Our target is an Hpt domain-containing protein from Pseudomonas.

Target sequence: MVFFNRGCLEAVTKGERLAQYDLLAALLESGREDYAKLQVYLKKPDRTELREFSSKLRGVALVVGSEFLVKACVRLEKACASPDSNLEQIYRDGHFLKFNMEVFERAISAELASRN

Starting nanobody, numbered sequentially like the target: QVQLQESGGGLVQAGGSLRLSCAASEHTSSIFVAGWFRQAPGKEREFVAAILTDDGETYYADSVKGRFTISRDNAKRTQYLQMSSLKPEDTAVYYCAALIRPPGSRRYDYERYWGQGTQVTVSS

Predicted starting complex, target first:
Amino acid sequence: MVFFNRGCLEAVTKGERLAQYDLLAALLESGREDYAKLQVYLKKPDRTELREFSSKLRGVALVVGSEFLVKACVRLEKACASPDSNLEQIYRDGHFLKFNMEVFERAISAELASRN
Amino acid sequence: QVQLQESGGGLVQAGGSLRLSCAASEHTSSIFVAGWFRQAPGKEREFVAAILTDDGETYYADSVKGRFTISRDNAKRTQYLQMSSLKPEDTAVYYCAALIRPPGSRRYDYERYWGQGTQVTVSS
């Protein structure tokens, strides 16, 4: 299952196995923290907070080449920025991002397990 | 309560094709994401494909791009996974998944639902 690109991971770490492991472990830890934040944000969404959150997370997703996570972040950023978006759309795209983060966490965990 | 039911699994020779289907019980217009995951023996469940019901955009795991196609018939509330050029490494239990808003929710909360799984076995 690919929610990140091994080629992107290798490029960022210059192929060093210990650096790759450390990056994956850091992504897992920060991803879990961000997931908890998103759950709180979705109880009472604020457009500015969600836009900033998704923009930051999109940066991470681009670095690791996660096409699915990038799409989720872009959708939520767009919904939060657009004056035509209603609250239902913001909730929907927020829950799509939450779903993507769950799949991303599993993918990172599986990659770490494969490298023992 | 929403239930997802897969069908279409089975035994097929390498290079063959199968089409999986997943139907949702009664609860229909609130499905936002439809997807497929799979789990091979001794491995964790992995993402295969997803389709968004609002714009029809699709996503695939790298291992299946070009060989598998996800689609959805919104009128029938059914999602499909067309699998072609099957390989032994595609052998797994395939699970459909959906992100669904429960009826009557004022908070627009979405929940993830899983089917029970259907076995696909690809022989060499």
């Amino acid at each position: 299952m690919v929610f990140f690109n091994r080629g992107c991971l290798e490029a960022v770490t210059k192929g060093e196995r210990l650096a790759q492991y450390d990056l994956l472990a850091a992504l897992l830890e920060s991803g879990r923290e961000d997931y908890a934040k998103l759950q709180v944000y979705l109880k009472k969404p604020d457009r500015t907070e969600l836009r900033e959150f998704s923009s930051k997370l999109r940066g991470v997703a681009l670095v690791v080449g996660s096409e699915f996570l990038v799409k989720a972040c872009v959708r939520l950023e767009k919904a939060c920025a657009s004056p035509d978006s209603n609250l239902e759309q913001i909730y929907r795209d927020g829950h799509f991002l939450k779903f993507n983060m769950e799949v991303f966490e599993r993918a990172i965990s599986a990659e770490l397990a494969s490298r023992n | 309560q929403v239930q997802l039911q897969e069908s279409g699994g089975g035994l097929v020779q390498a290079g063959g094709s199968l089409r999986l289907s997943c139907a949702a019980s009664e609860h229909t217009s609130s499905i936002f994401v439809a997807g497929w995951f799979r789990q091979a023996p001794g491995k964790e469940r992995e993402f295969v494909a997803a389709i968004l019901t609002d714009d029809g955009e699709t996503y695939y795991a790298d291992s299946v791009k070009g060989r598998f196609t996800i689609s959805r018939d919104n009128a029938k509330r059914t999602q499909y996974l067309q699998m072609s050029s099957l390989k032994p490494e595609d052998t797994a239990v395939y699970y459909c998944a959906a992100l669904i808003r429960p009826p009557g929710s004022r908070r627009y909360d979405y929940e993830r639902y899983w089917g029970q799984g259907t076995q696909v076995t690809v022989s060499s």

Every structure and binding outcome here is a computer prediction, and none has been measured.

We begin with Arg112Lys in the binder's CDR3, and the predicted hold on the target tightens. Both side chains rest against the target's Phe99 and form a salt bridge with its Glu102, but arginine also sits near the target's positive Arg106. Lysine keeps the attraction without that close approach, which may help. This design becomes the current lead.

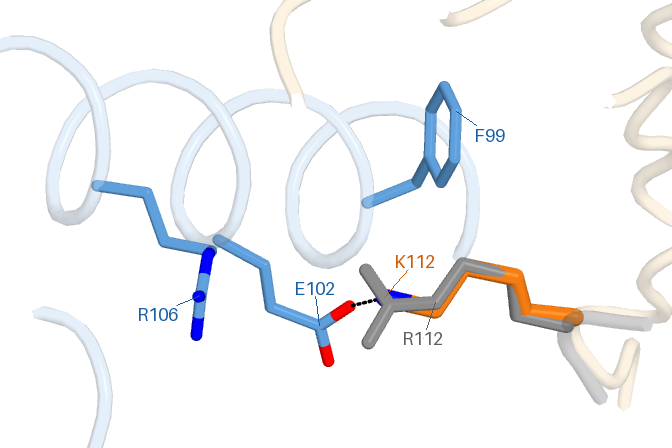
Arg112Lys beside target Phe99, Glu102 and Arg106, with the old side chain gray, the new one orange and target residues blue. Each close-up shows one of several predicted models, with close polar atoms joined by dashes; only those that persist from model to model count as bonds in the text.

Here's what Leu52Asp + Tyr110Val does: it lowers predicted affinity sharply. In the lead, binder Leu52 lies against target Arg75 and Phe96, while binder Tyr110 covers target Arg92 and His95. Putting a charge beside a phenyl ring could be costly, as could losing a broad aromatic side chain. The variant has no reliable placement, so we cannot read its contacts.

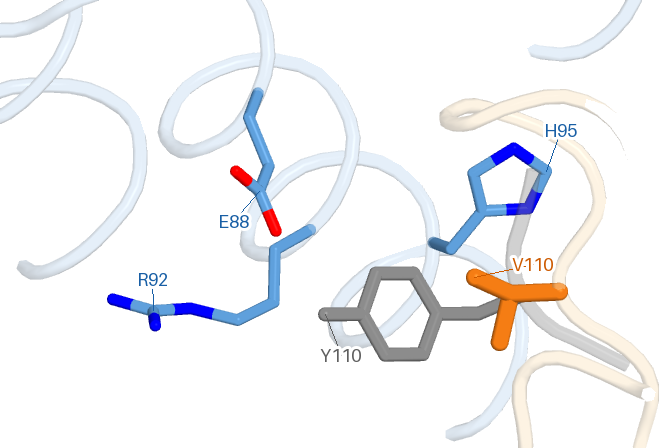
Tyr110Val near target Glu88, Arg92 and His95, with the variant laid onto the earlier design's pose.

Next, Pro102Phe + Tyr110Phe lowers predicted binding. Binder position 102 has no lasting target contact either way. At 110, phenylalanine still meets target Arg92 and His95 and adds Tyr91, but the backbone hydrogen bond to His95 disappears. That loss might matter, or removing proline might loosen the loop.

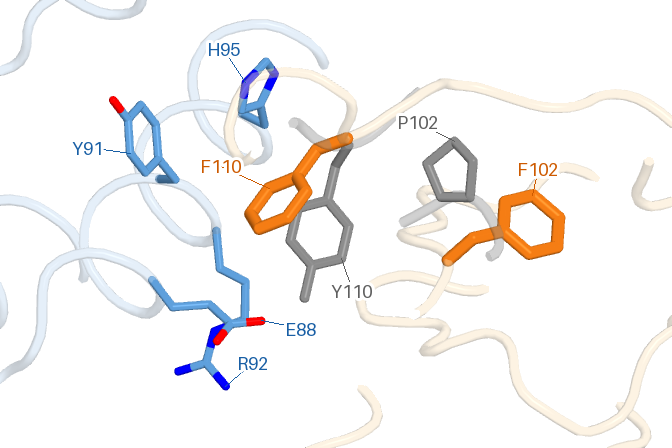
Pro102Phe + Tyr110Phe, with target Glu88, Tyr91, Arg92 and His95.

With Tyr59Glu + Asp109Ser, modelled binding worsens. Binder Tyr59 lies against target Phe68 and Lys71; glutamate keeps only Phe68 and brings its negative charge near the target's Glu67. Meanwhile, serine gives up the hydrogen bond and packing that binder Asp109 has with target His95. Either change could account for the decline.

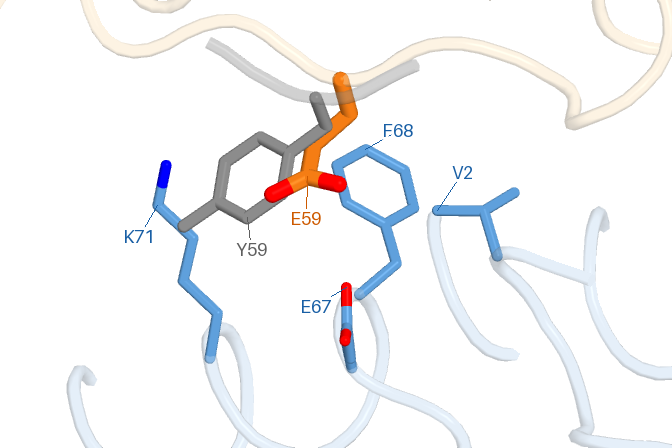
Tyr59Glu near target Val2, Glu67, Phe68 and Lys71.

Now take Ser29Phe + Lys112Arg. The predicted hold is looser. Binder position 29 makes no consistent contact before or after, and the restored arginine meets target Phe99 and Glu102 just as lysine does. The result agrees with the earlier preference for lysine, but the repulsion from target Arg106 does not reappear, so that explanation stays tentative.

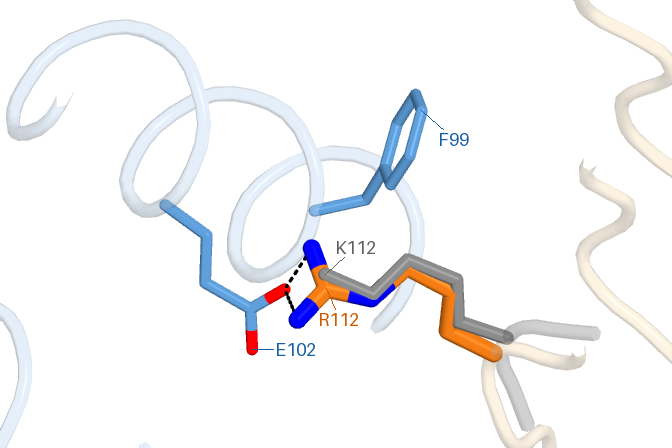
Lys112Arg beside target Phe99 and Glu102.

What does Glu57Asp + Glu111Tyr do? It raises predicted affinity. In the binder's CDR2, aspartate keeps glutamate's salt bridge to target Lys71, using a shorter side chain with less freedom to lose on binding. Binder position 111 has no stable contact in either form. The contacts don't tell us which substitution helps, and both enter the current lead.

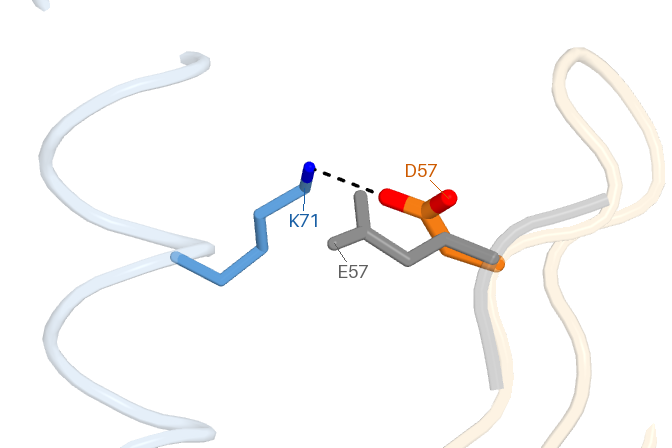
Glu57Asp beside target Lys71.

In this round, Phe32Leu + Tyr59Gln keeps predicted binding about steady. Binder Phe32 touches target Arg75, Arg92 and Phe96; leucine trades Arg75 for His95. Glutamine at 59 keeps target Phe68, lets go of Lys71 and hydrogen-bonds to Asn100. Elsewhere, binder Val33 and Ala50 reach target Phe99, while binder Asp109 loses target His95. Gains and losses may cancel, and the lead stays.

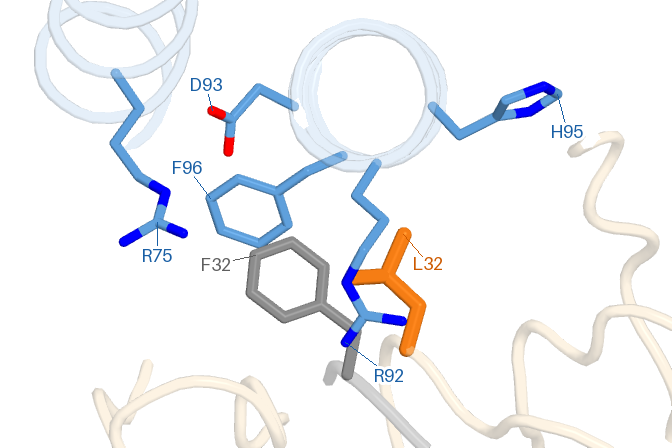
Phe32Leu among target Arg75, Arg92, Asp93, His95 and Phe96.

For Phe32Thr alone, computed binding holds roughly level. The small, polar threonine retains target Arg92 but loses Arg75 and Phe96, and neighboring binder Val33 picks up target Phe99. So the ring at 32 seems dispensable despite its contacts. We keep the lead.

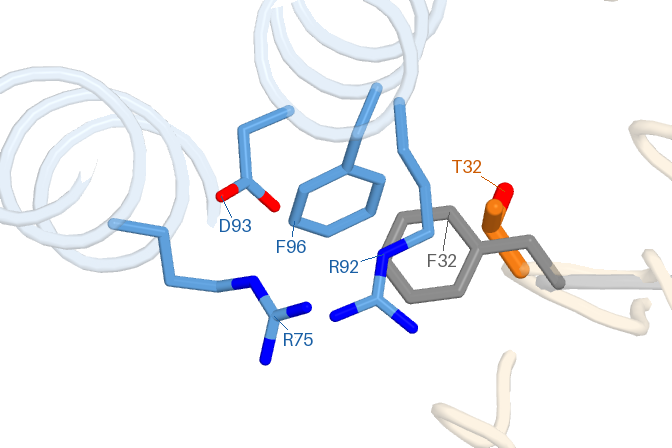
Phe32Thr near target Arg75, Arg92, Asp93 and Phe96.

The next change is Tyr59Gly + Arg106Glu, and the predicted hold tightens. Binder position 106 has no persistent target contact with either charge. Glycine at 59 only grazes target Met1 and Phe68, but binder Leu52 now takes over tyrosine's partners, target Phe68 and Lys71. Binder Val33 also gains target Phe99, although binder Phe47 and Asp62 lose some contacts. Removing the ring may let CDR2 settle differently, but we cannot credit it separately. Both substitutions join the current lead.

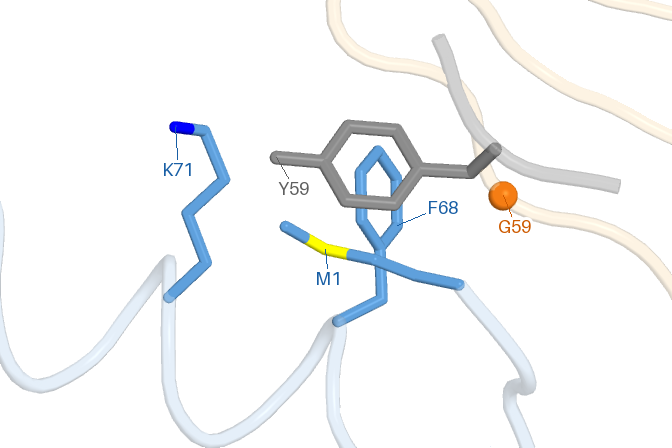
Tyr59Gly near target Met1, Phe68 and Lys71.

Here's what Leu52Ile + Tyr108Arg does: predicted affinity falls. Isoleucine keeps leucine's partners, target Phe68, Lys71 and Phe96. Arginine at 108 keeps target Glu88 and Tyr91 but loses Leu87, and forms no salt bridge despite the nearby acid. Binder Thr58 also loses its backbone hydrogen bond with target Met1. Either isoleucine's different branching or the missing ring may spoil the fit.

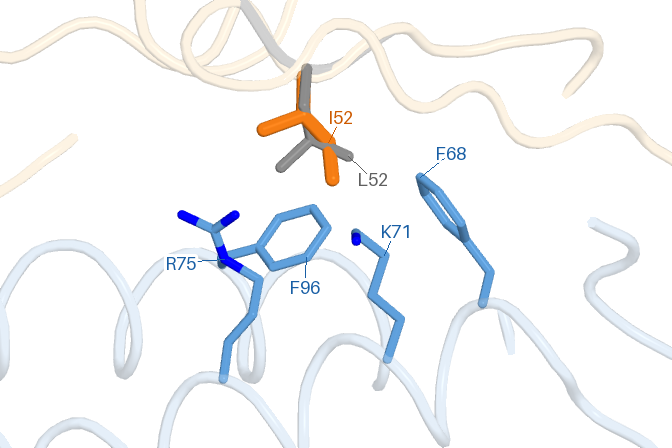
Leu52Ile among target Phe68, Lys71, Arg75 and Phe96.

Then Tyr108Ser + Asp109Ile lowers predicted binding substantially. Of binder Tyr108's partners, target Leu87, Glu88 and Tyr91, serine retains only the last. Isoleucine cannot make aspartate's side-chain hydrogen bond and scarcely reaches target His95. Binder Tyr110 loses its backbone bond to that histidine too, suggesting that this whole stretch of CDR3 is less well anchored.

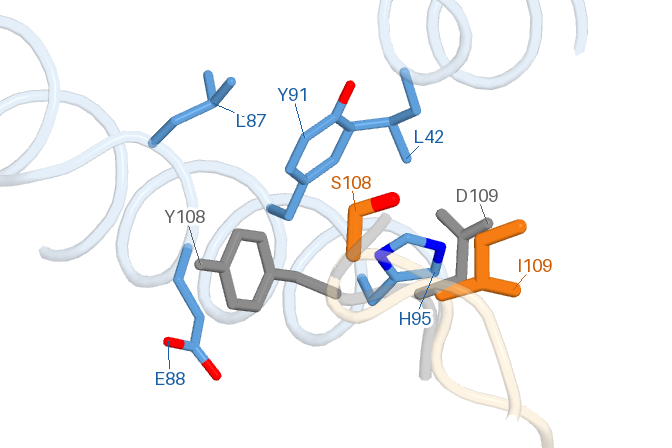
Tyr108Ser + Asp109Ile, with target Leu42, Leu87, Glu88, Tyr91 and His95.

With Asp54Asn + Leu99Met, modelled binding worsens greatly. Binder Asp54 forms salt bridges with target Arg75 and Arg92, and neutral asparagine hardly meets either. Binder Asp55 also loses its bridge to target Lys71. Methionine at 99 extends leucine's contact with target His95 to Phe96 and Phe99, yet that does not rescue the design. Lost charge pairing is a plausible cause, though methionine may contribute.

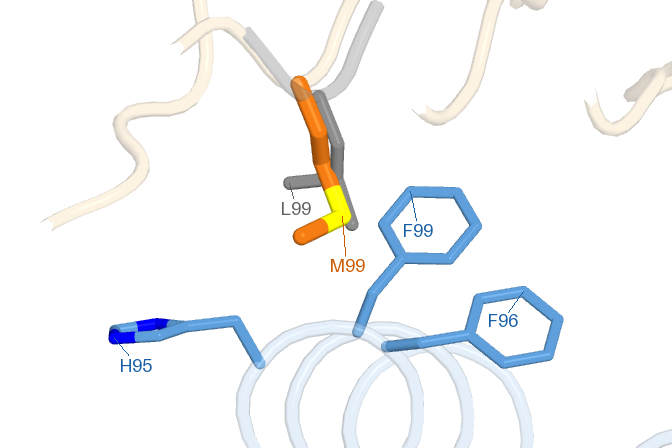
Leu99Met beside target His95, Phe96 and Phe99.

Now consider Phe32Tyr + Leu99Thr. The predicted hold is far looser. Tyrosine adds a hydroxyl to the ring that meets target Arg75, Arg92 and Phe96, while threonine shortens and makes polar the side chain against target His95. No dependable pose emerges. Position 32 has tolerated smaller residues, which casts suspicion on 99, but a larger one could be a problem too.

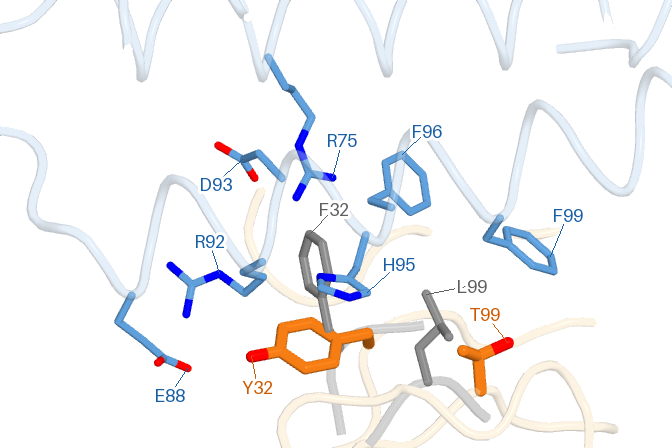
Phe32Tyr + Leu99Thr, with target Arg75, Arg92, His95, Phe96 and Phe99.

What about Leu52Tyr? It cuts predicted affinity sharply. Tyrosine keeps target Lys71 and Phe96 but exchanges Phe68 for Arg75. Distant contacts go as well: binder Glu44 loses its salt bridge to target Arg106, and binder Thr58 its backbone bond to target Met1. The ring probably fits leucine's space poorly and shifts the binder.

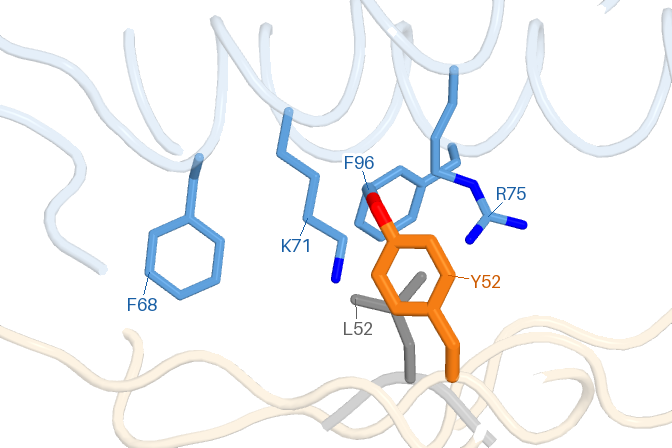
Leu52Tyr among target Phe68, Lys71, Arg75 and Phe96.

Here Leu99Ile lowers predicted binding by a wide margin. Isoleucine touches target Phe99 in place of His95, and binder Asp109 and Tyr110 both lose their hydrogen bonds to that histidine. The two side chains are equal in size and similarly hydrophobic, so shape is the likely issue. Leucine may seat CDR3 against His95 in a way that isoleucine, and perhaps methionine and threonine, cannot.

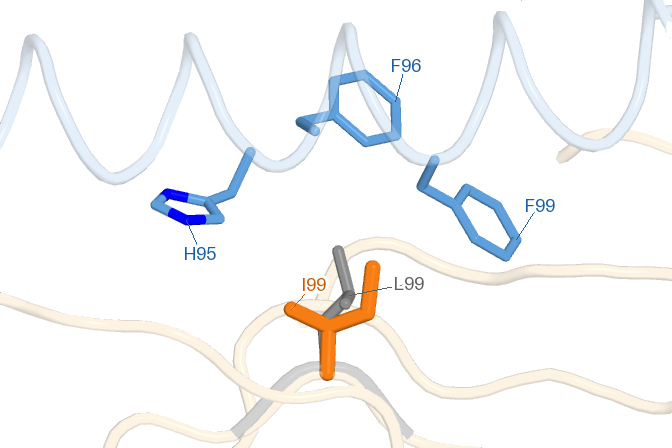
Leu99Ile beside target His95, Phe96 and Phe99.

For Gly59Leu, computed binding worsens. Where glycine makes only glancing contact, leucine presses against target Phe68, Lys71 and Phe96. But binder Leu52 loses the first two, and binder Val33 loses target Phe99. This roughly reverses the rearrangement that came with glycine, suggesting that a bulky side chain at 59 competes with Leu52 for the same surface.

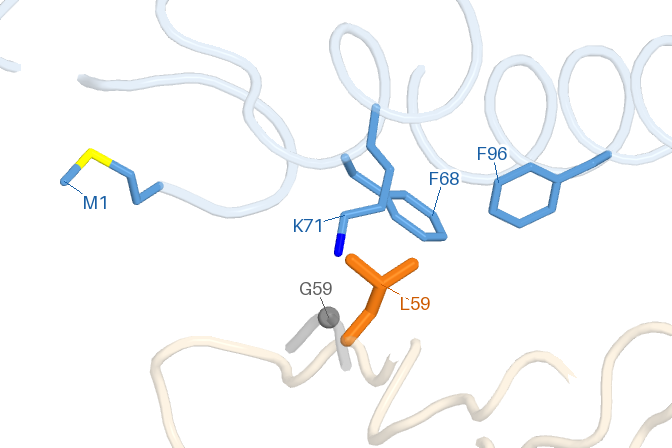
Gly59Leu near target Met1, Phe68, Lys71 and Phe96.

Next comes Arg107Asn, and the predicted hold is neither appreciably tighter nor looser. Binder Arg107 only brushes target Leu42, Lys43 and Tyr91, and asparagine makes no regular contact. Those fringe contacts apparently contribute little, and the lead stays.

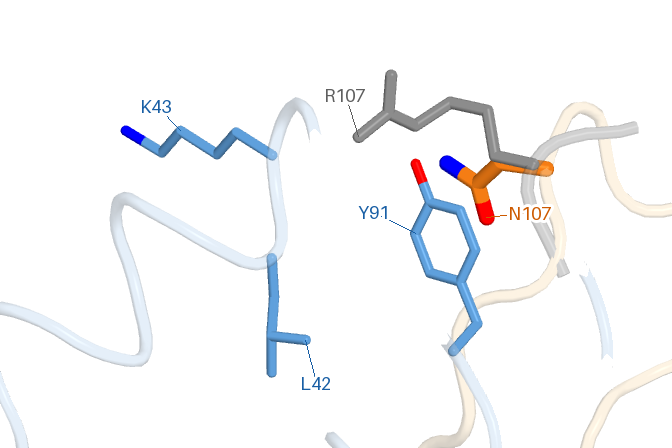
Arg107Asn near target Leu42, Lys43 and Tyr91.

Here's what Arg101Tyr + Arg107Trp does: it lowers predicted affinity greatly. Tyrosine replaces binder Arg101's salt bridge to target Glu88 with packing against Glu88, Tyr91 and Arg92. Tryptophan at 107 settles against target Tyr91, while binder Asp54 loses its bridge to target Arg92. The added aromatic contact seems a poor trade for those charge pairs, though we cannot separate the two substitutions.

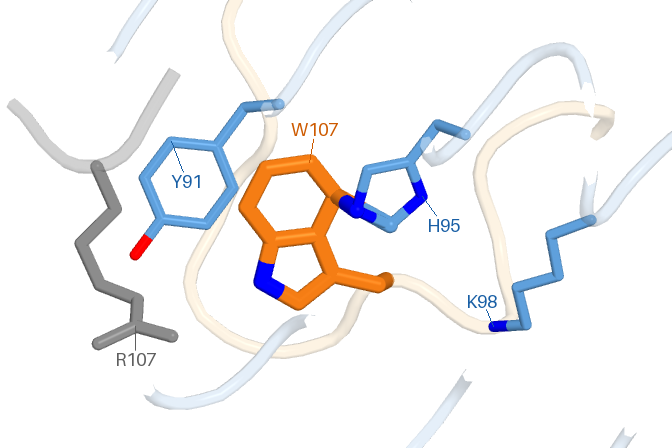
Arg107Trp near target Tyr91, His95 and Lys98, with the old binder laid onto the new pose.

The best design overall carries Glu57Asp + Tyr59Gly + Arg106Glu + Glu111Tyr + Arg112Lys. It is predicted to bind far better than the starting nanobody, with a confidently modelled interface.

Its sequence is: QVQLQESGGGLVQAGGSLRLSCAASEHTSSIFVAGWFRQAPGKEREFVAAILTDDGDTGYADSVKGRFTISRDNAKRTQYLQMSSLKPEDTAVYYCAALIRPPGSERYDYYKYWGQGTQVTVSS

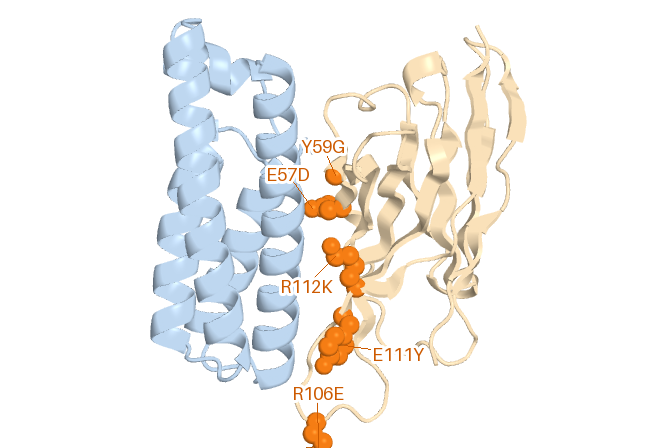
The final complex, with the target pale blue, the binder pale orange and side chains that differ from the start as orange spheres.

So what does this target want? The predictions favor hydrophobic cover for its helical face, with closely matched shapes. Binder Val33, Phe37, Phe47 and Ala50 gather around target Phe99. Leucine is preferred at binder 52, against target Phe68, Lys71 and Phe96, and at binder 99, against target His95. Glycine at binder 59 seems to leave Leu52 room, while the flanking binder Thr58 and Tyr60 form backbone hydrogen bonds with target Met1. In CDR3, the favored arrangement places binder Tyr108 over target Leu87, Glu88 and Tyr91, with binder Asp109 and Tyr110 hydrogen-bonding to target His95.

The predictions also favor complementary charges. Binder aspartates at 54, 55 and 57 face the target's Lys71, Arg75 and Arg92. Binder Glu44 pairs with target Arg106, binder Arg101 with target Glu88, and binder Lys112 with target Glu102.

Binder positions 32 and 107 appear to tolerate smaller side chains. The clearest things to avoid are tyrosine at 52, isoleucine at 99 and leucine at 59. The paired substitutions also caution against disturbing the His95 hydrogen bonds or trading salt bridges for extra packing. On this surface, a side chain that touches more of the target often comes with weaker predicted binding, so check what its neighbors give up.